Scientist: The target is a bacterial phosphoribosylpyrophosphate synthetase, or possibly one domain of it: MILSQSNTLTEDIAAARVAGFTSDFMYRDGRLLCRTNDRWYQIKDLTLIEYCRHEGMNDPSDSSILFLIETNDSIKGCLTSAYGKDADTDLIDFVMSLEKKEK

The starting design is an 89-residue minibinder: RRELRRAFRELFIEVGKNKENRDYYYDHFQRFRRIMRRYLGPENNLEEEALSPETRRDYKEIKRAFIIFLFRDVRVEDALRELDRILNR

Here is the predicted structure of the unmutated complex.
């Protein structure tokens, strides 16, 4: 596994880059934008590799989820989302709808 | 309809037993999607734009409640209360 709950978000992003997940994704309206190459991807184009939640100590609004995602054209990157009362339920549903890489 | 409420209740209870294991979050959400698909019928495929406004609202509210339950330390009793509120309006 690349990600660890005992790491900070910054440490896990660094670990992801070492593992080749160097692109940045942004969710918008049912699609992912890769900000590195300016391409858009749909659910069928994407595979969820790994995810990890990083909790804020005493403030739920500081919690986040880091997702590692690979595209069908071999782009590997990161997507982050807020968690808790500010959680983007459409983003989370989108990511949880992806095929997940086993192992 | 009672079968679907029972199915959601059973899912929430089972999730509560395994909530601390984050590796199960994806599997729990896939079970949630299968229950919703049964409610809508196999041919409906959960395309939100194809749902009536009322069904789309309930679907989004149940998803939000489940995501919050799954990704926040919400007690199962509170999650079931919210599920009942949404399904019973």
């Amino acid at each position: 596994m690349i990600l660890s709950q005992s790491n900070t978000l910054t440490e896990d992003i660094a670990a992801a880059r070492v593992a080749g997940f160097t692109s940045d994704f942004m969710y918008r309206d049912g699609r992912l934008l890769c900000r590195t190459n300016d391409r858009w991807y749909q659910i069928k184009d994407l595979t969820l590799i790994e995810y990890c939640r990083h909790e804020g100590m005493n403030d739920p609004s500081d919690s986040s989820i880091l997702f590692l995602i690979e595209t069908n054209d071999s782009i590997k990157g990161c997507l982050t989302s807020a968690y808790g009362k500010d959680a983007d339920t459409d983003l989370i549903d989108f990511v949880m709808s992806l095929e997940k890489k086993e192992k | 309809r009672r079968e679907l409420r029972r199915a959601f209740r059973e899912l929430f209870i089972e999730v509560g037993k395994n909530k601390e294991n984050r590796d199960y979050y994806y599997d729990h959400f896939q079970r949630f999607r299968r229950i919703m698909r049964r409610y809508l019928g196999p041919e409906n495929n959960l395309e939100e734009e194809a749902l009536s406004p009322e069904t789309r609202r309930d679907y989004k509210e149940i998803k939000r409640a489940f995501i919050i339950f799954l990704f926040r330390d919400v007690r199962v009793e509170d999650a079931l209360r919210e599920l009942d509120r949404i399904l019973n309006r």

How does it sit?

Colleague: Everything said here about structures and binding comes from computed predictions, not measurements. On binder helix 2, Arg22, Tyr25 and Tyr26 meet the target strand carrying Tyr51 and Arg53, while Phe29 and Arg33 face the target helix carrying Asp93 and Met96. From binder helix 3, Lys63 and Ile67 reach that same helix, and Phe71 lies against target Ile65, Tyr83, Ile92 and Met96.

Scientist: The first trial changes the binder by p.Arg81Lys. What happens?

Colleague: Arg81, on helix 4, has no lasting target contact. The modelled interaction stays about the same. Lysine makes no steady contact either, and the start remains the running best.

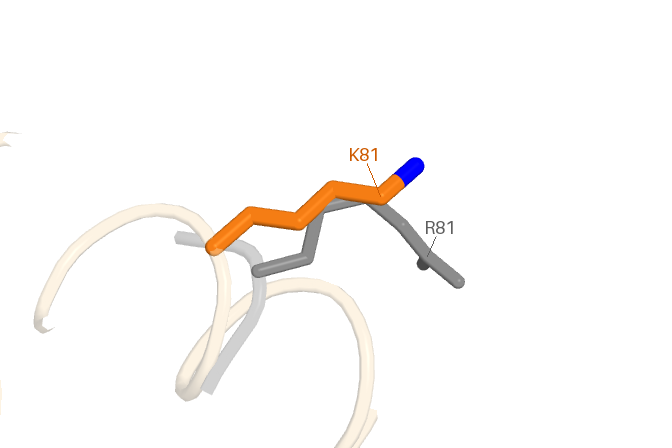
The p.Arg81Lys site, with the old side chain gray and the new orange; target residues, blue in close-ups, are too distant to appear. Only one of the repeated predictions is pictured each time, with dashes for its possible hydrogen bonds; only those that persist from model to model count as bonds in the text.

Scientist: What about p.Tyr24Phe with p.Arg64Ile?

Colleague: Tyr24 on helix 2 grazes target Tyr51, and Arg64 on helix 3 rests against target Thr89. The pair leaves the modelled interaction essentially unchanged and is not kept. Phe24 still grazes Tyr51, while Ile64 loses Thr89, suggesting that contact is dispensable here.

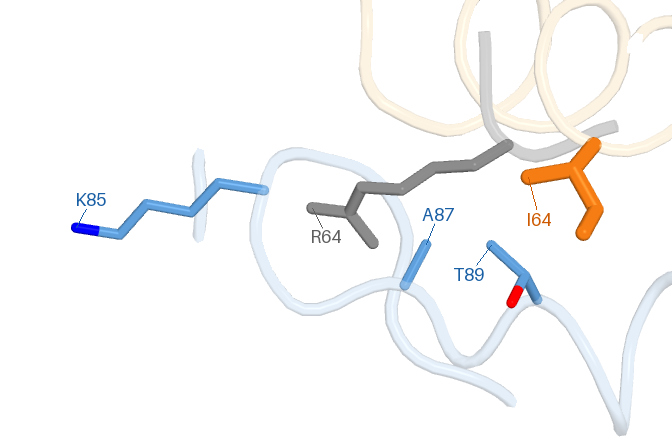
The change p.Arg64Ile beside target Lys85, Ala87 and Thr89.

Scientist: And p.Arg33Asp with p.Arg64Asp?

Colleague: Arg33 forms a salt bridge with target Asp93 and a hydrogen bond to target Ser97; Arg64 touches target Thr89. The modelled interaction gets weaker. No reliable pose emerges, though added negative charge may suit this acidic target helix poorly.

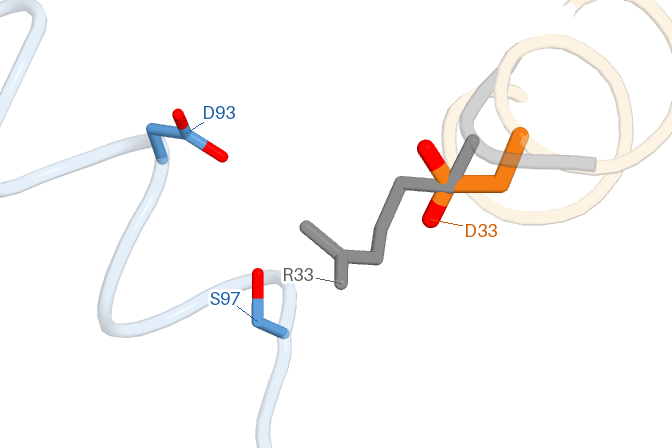
The change p.Arg33Asp with target Asp93 and Ser97.

Scientist: How does p.Lys60Tyr with p.Ile67Met fare?

Colleague: On helix 3, Lys60 has no steady partner, while Ile67 sits against target Thr89 and Ile92. Together the changes weaken the modelled interaction. The pose is too uncertain for contacts to explain why.

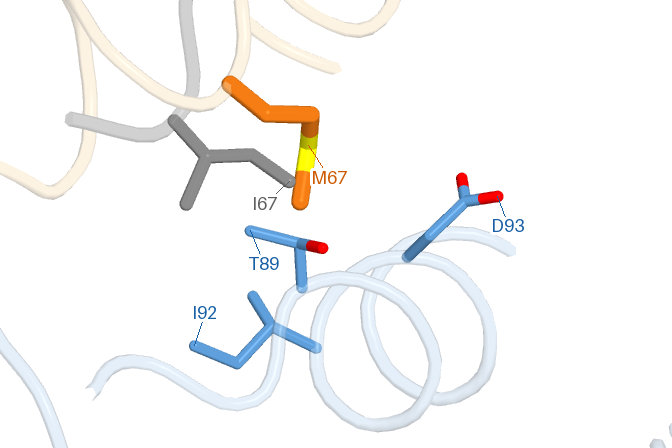
The change p.Ile67Met near target Thr89, Ile92 and Asp93.

Scientist: What does p.Arg22Glu do?

Colleague: Arg22 hydrogen-bonds to target Gln5 and Tyr51 and pairs with target Glu55, while lying against the positive target Arg53. The modelled interaction gets stronger, making this the running best. Glu22 keeps those hydrogen bonds and gains a salt bridge to Arg53 and a bond to its backbone. Turning repulsion into attraction is the likely reason.

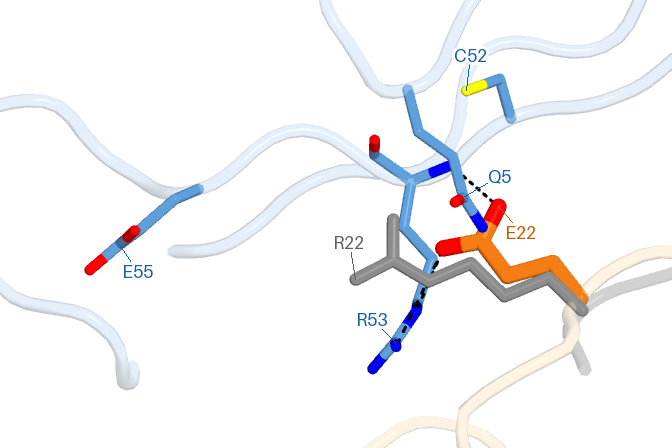
The change p.Arg22Glu among target Gln5, Cys52, Arg53 and Glu55.

Scientist: On that background, p.Tyr26Val?

Colleague: Tyr26 nestles among target Leu48, Tyr51, Met96 and Lys100, and hydrogen-bonds to the target backbone at Leu98 and Lys100. The modelled interaction becomes much weaker. Valine reaches only Lys100, probably being too short to fill the pocket.

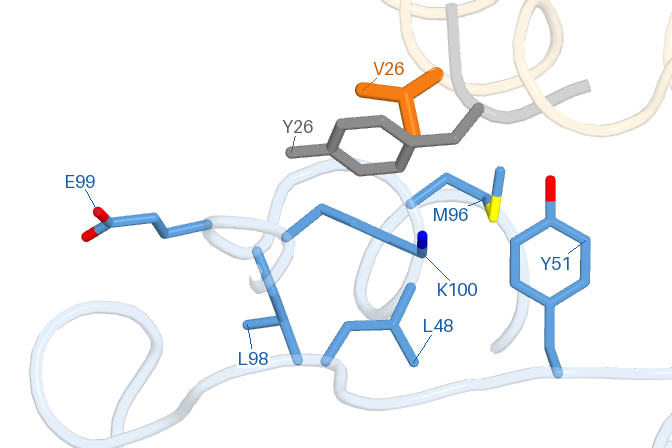
The change p.Tyr26Val amid target Leu48, Tyr51, Met96 and Lys100.

Scientist: And p.Phe29Leu?

Colleague: Phe29 lies against target Asp93 and Met96. The modelled interaction holds about level, so phenylalanine stays. Leucine still covers Met96, which may be enough to match it.

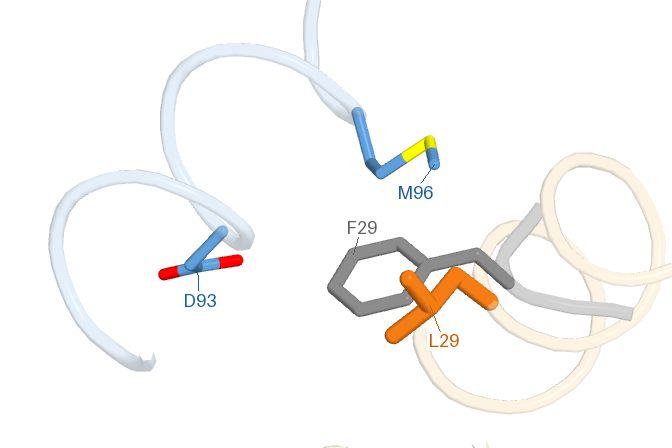
The change p.Phe29Leu beside target Asp93 and Met96.

Scientist: What about p.Lys17Glu?

Colleague: Lys17, on helix 1, has no stable target contact. There is little difference in the modelled interaction, and the change is dropped. Glutamate also finds no partner, so charge here seems unimportant.

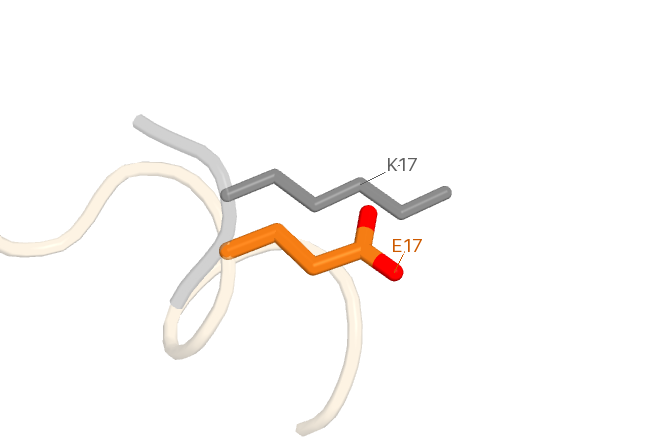
The change p.Lys17Glu, with no target residue near enough to draw.

Scientist: What comes of p.Tyr26Asp?

Colleague: Tyr26 occupies the pocket between target Leu48, Tyr51, Met96 and Lys100. The modelled interaction gets far weaker. Asp26 forms a salt bridge with Lys100, but that apparently cannot replace the ring's hydrophobic packing.

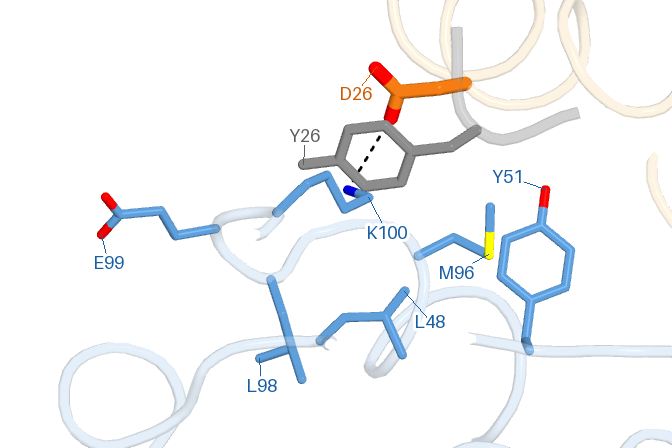
The change p.Tyr26Asp amid target Leu48, Tyr51, Met96 and Lys100.

Scientist: And p.Phe29Glu?

Colleague: The Phe29 ring covers target Asp93 and Met96. This trial gives a much weaker modelled interaction, with no dependable pose. Glutamate plausibly repels Asp93 and makes a poor neighbour for nonpolar Met96.

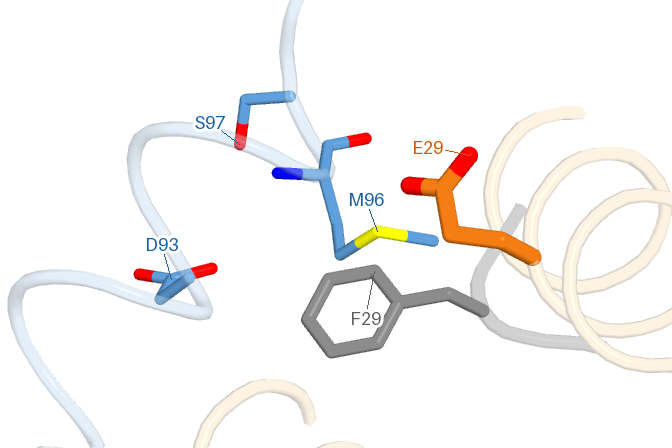
The change p.Phe29Glu near target Asp93, Met96 and Ser97.

Scientist: How about p.Tyr26Phe?

Colleague: This removes the hydroxyl from Tyr26, which bonds to the target backbone at Leu98 and Lys100. The modelled interaction weakens, though less than with valine or aspartate. Phe26 keeps the packing but loses both bonds, so ring and hydroxyl each appear to contribute.

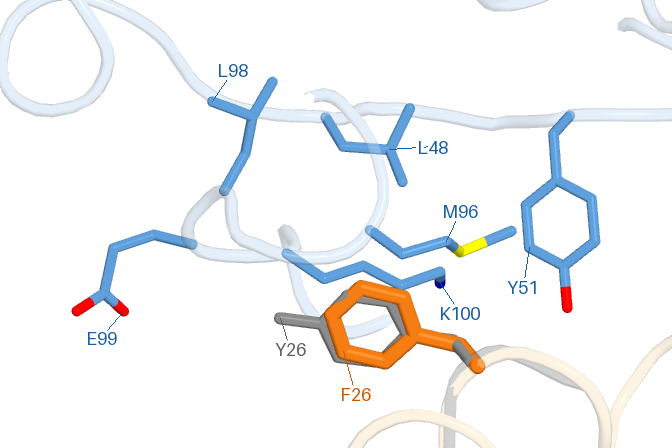
The change p.Tyr26Phe with target Tyr51, Met96, Leu98 and Lys100.

Scientist: What follows from p.Glu22Lys with p.Lys63Ile?

Colleague: Glu22 pairs with target Arg53, and Lys63 with target Asp93. The modelled interaction comes out weaker. Lys22 touches target Gln5 and Cys52, and Ile63 still meets Asp93, but both original salt bridges are gone. Either loss could matter.

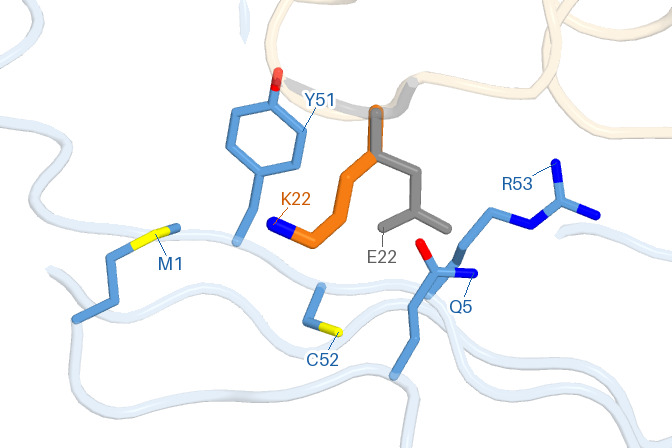
The change p.Glu22Lys near target Gln5, Tyr51, Cys52 and Arg53.

Scientist: And p.Arg72Gly?

Colleague: Arg72, in the loop after helix 3, leans on target Tyr83 and Gly84 and bonds to the latter's backbone. The modelled interaction strengthens, and Gly72 joins the running best. Glycine only brushes target Arg53 and Tyr83, so contacts don't explain the gain. The loop may benefit from less bulk or more backbone freedom.

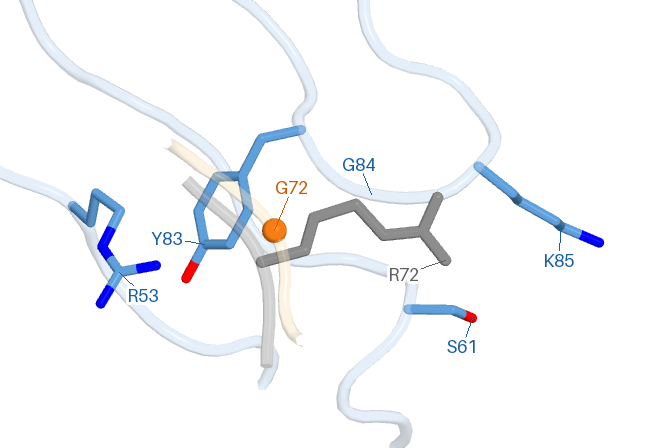
The change p.Arg72Gly beside target Arg53, Tyr83 and Gly84.

Scientist: Then p.Gly72Glu?

Colleague: Gly72 makes just those glancing contacts. With glutamate, the modelled interaction gets weaker. Glu72 touches target Gly84, but long side chains of either charge now trail glycine, which suggests size or flexibility matters.

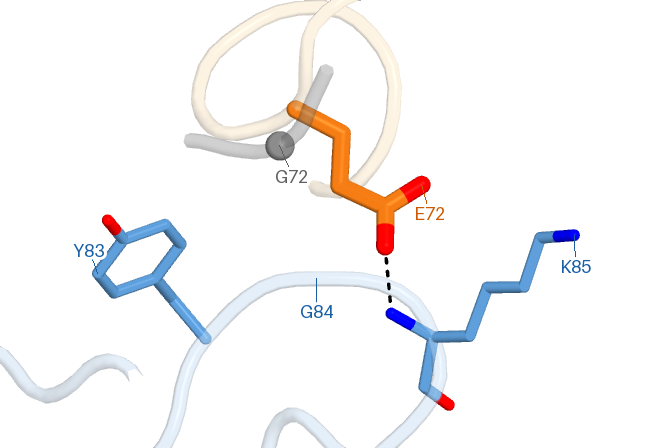
The change p.Gly72Glu with target Tyr83, Gly84 and Lys85.

Scientist: What about p.Tyr24Phe with p.Tyr25His?

Colleague: Tyr24 skims target Tyr51, while Tyr25 lies against target Tyr51 and Arg53. A weaker modelled interaction results. Phe24 has no steady contact, His25 touches only Tyr51, and binder Glu22 loses its salt bridge. Histidine is the likelier cause, since p.Tyr24Phe was tolerated in another pair, but neither change is tested alone.

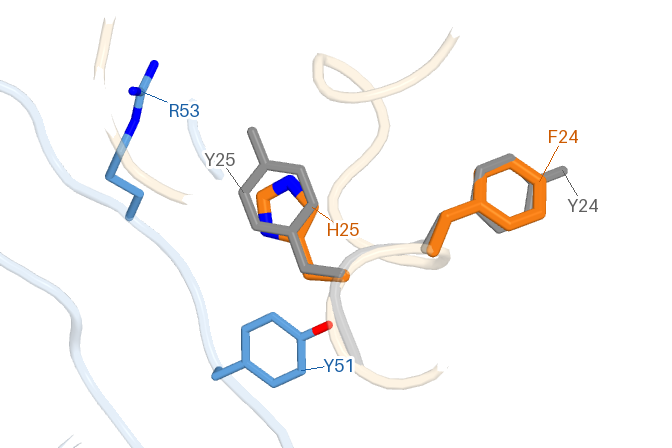
The changes p.Tyr25His and p.Tyr24Phe near target Tyr51 and Arg53.

Scientist: And p.Phe29Tyr?

Colleague: Phe29 still rests on target Asp93 and Met96. The modelled interaction grows stronger, and Tyr29 is carried forward. It preserves the packing and adds a hydrogen bond to Asp93, probably suiting a patch that is partly nonpolar and partly charged.

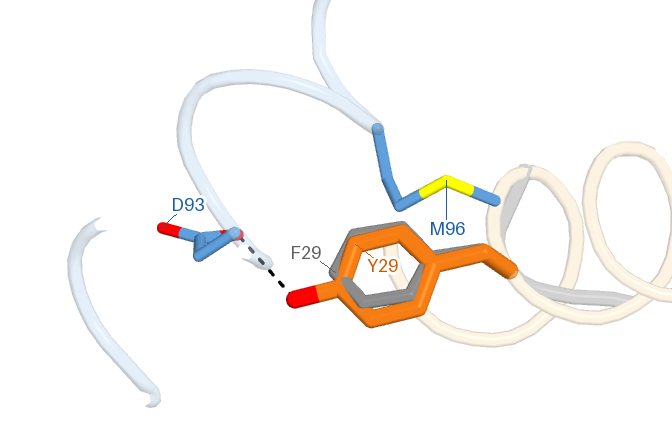
The change p.Phe29Tyr beside target Asp93 and Met96.

Scientist: How does p.Tyr25Asp fare?

Colleague: Tyr25 contacts target Tyr51 and Arg53, with a backbone hydrogen bond to Tyr51. The modelled interaction gets weaker. Asp25 still touches Tyr51 and gains a salt bridge to Arg53, but loses that hydrogen bond. The broad ring seems more useful than the charge.

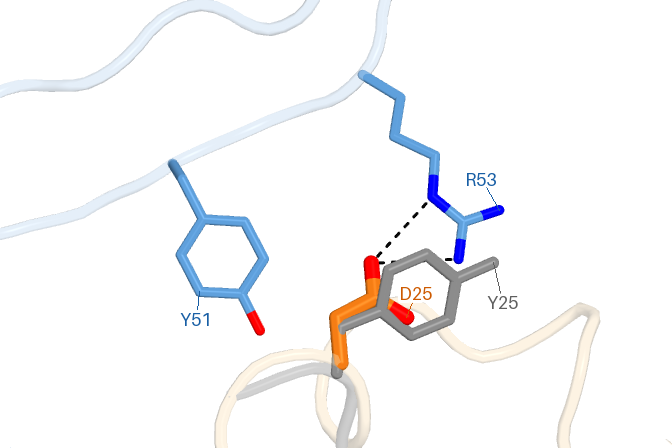
The change p.Tyr25Asp with target Tyr51 and Arg53.

Scientist: And p.Tyr25Met with p.Tyr29Leu?

Colleague: Tyr25 engages target Tyr51 and Arg53, and Tyr29 engages target Asp93 and Met96. The modelled interaction weakens greatly. Met25 keeps the packing without the backbone bond, and Leu29 retains only Met96. Losing both rings and their residues' hydrogen bonds may add up, though the shares cannot be separated.

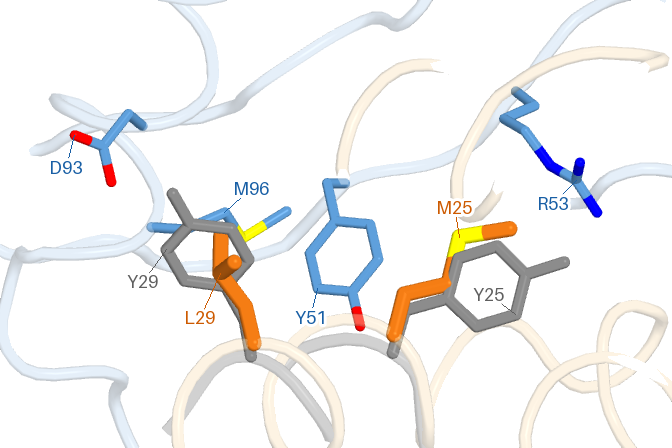
The changes p.Tyr25Met and p.Tyr29Leu with target Tyr51, Arg53, Asp93 and Met96.

Scientist: What about p.Tyr24Leu with p.Lys63Arg?

Colleague: Tyr24 grazes target Tyr51, and Lys63 pairs with target Asp93. The modelled interaction gets stronger, and both changes enter the running best. Leu24 remains peripheral, Arg63 bridges to target Asp90 as well as Asp93, and binder Asp23 gains a backbone bond to Tyr51. Arginine's broader charged group may help, but its effect is not isolated.

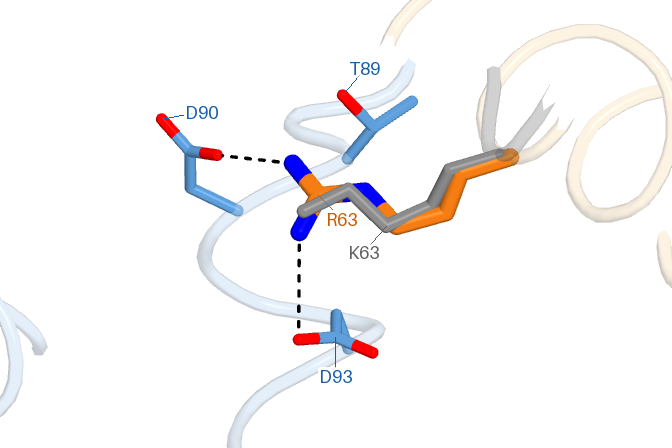
The change p.Lys63Arg near target Thr89, Asp90 and Asp93.

Scientist: Which design is best overall?

Colleague: The one combining p.Arg22Glu, p.Tyr24Leu, p.Phe29Tyr, p.Lys63Arg and p.Arg72Gly: RRELRRAFRELFIEVGKNKENEDLYYDHYQRFRRIMRRYLGPENNLEEEALSPETRRDYKEIRRAFIIFLFGDVRVEDALRELDRILNR

Its modelled interaction is much stronger than the start's, and its interface is confidently predicted.

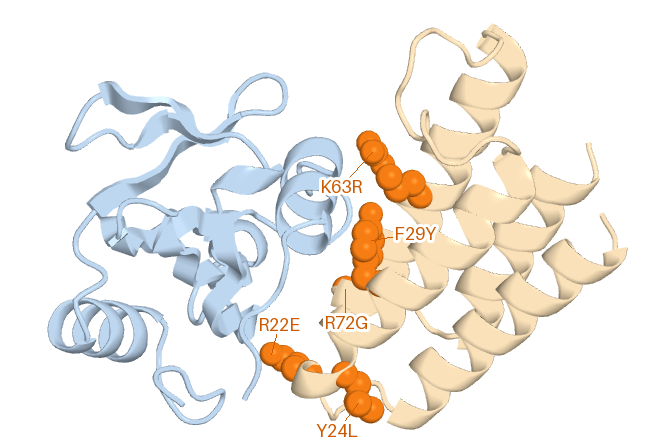
The final complex, with the target pale blue, the binder pale orange and side chains differing from the start as orange spheres.

Scientist: So what does this target want from a binder?

Colleague: The predictions favor tyrosines on binder helix 2: Tyr25 against target Tyr51, Tyr26 filling the pocket and bonding to the target backbone, and Tyr29 spanning target Met96 and Asp93. They favor complementary charges around these, with binder Glu22 facing target Arg53, and binder Arg63, tested alongside Leu24, facing target Asp90 and Asp93. Binder Ile67 and Phe71 supply hydrophobic packing, though neither is varied alone, and glycine is preferred at loop position 72.

They disfavor small side chains at binder position 26, positive charge at 22, long side chains at 72, and acids in place of the rings at 25, 26 or 29, even where a new salt bridge forms.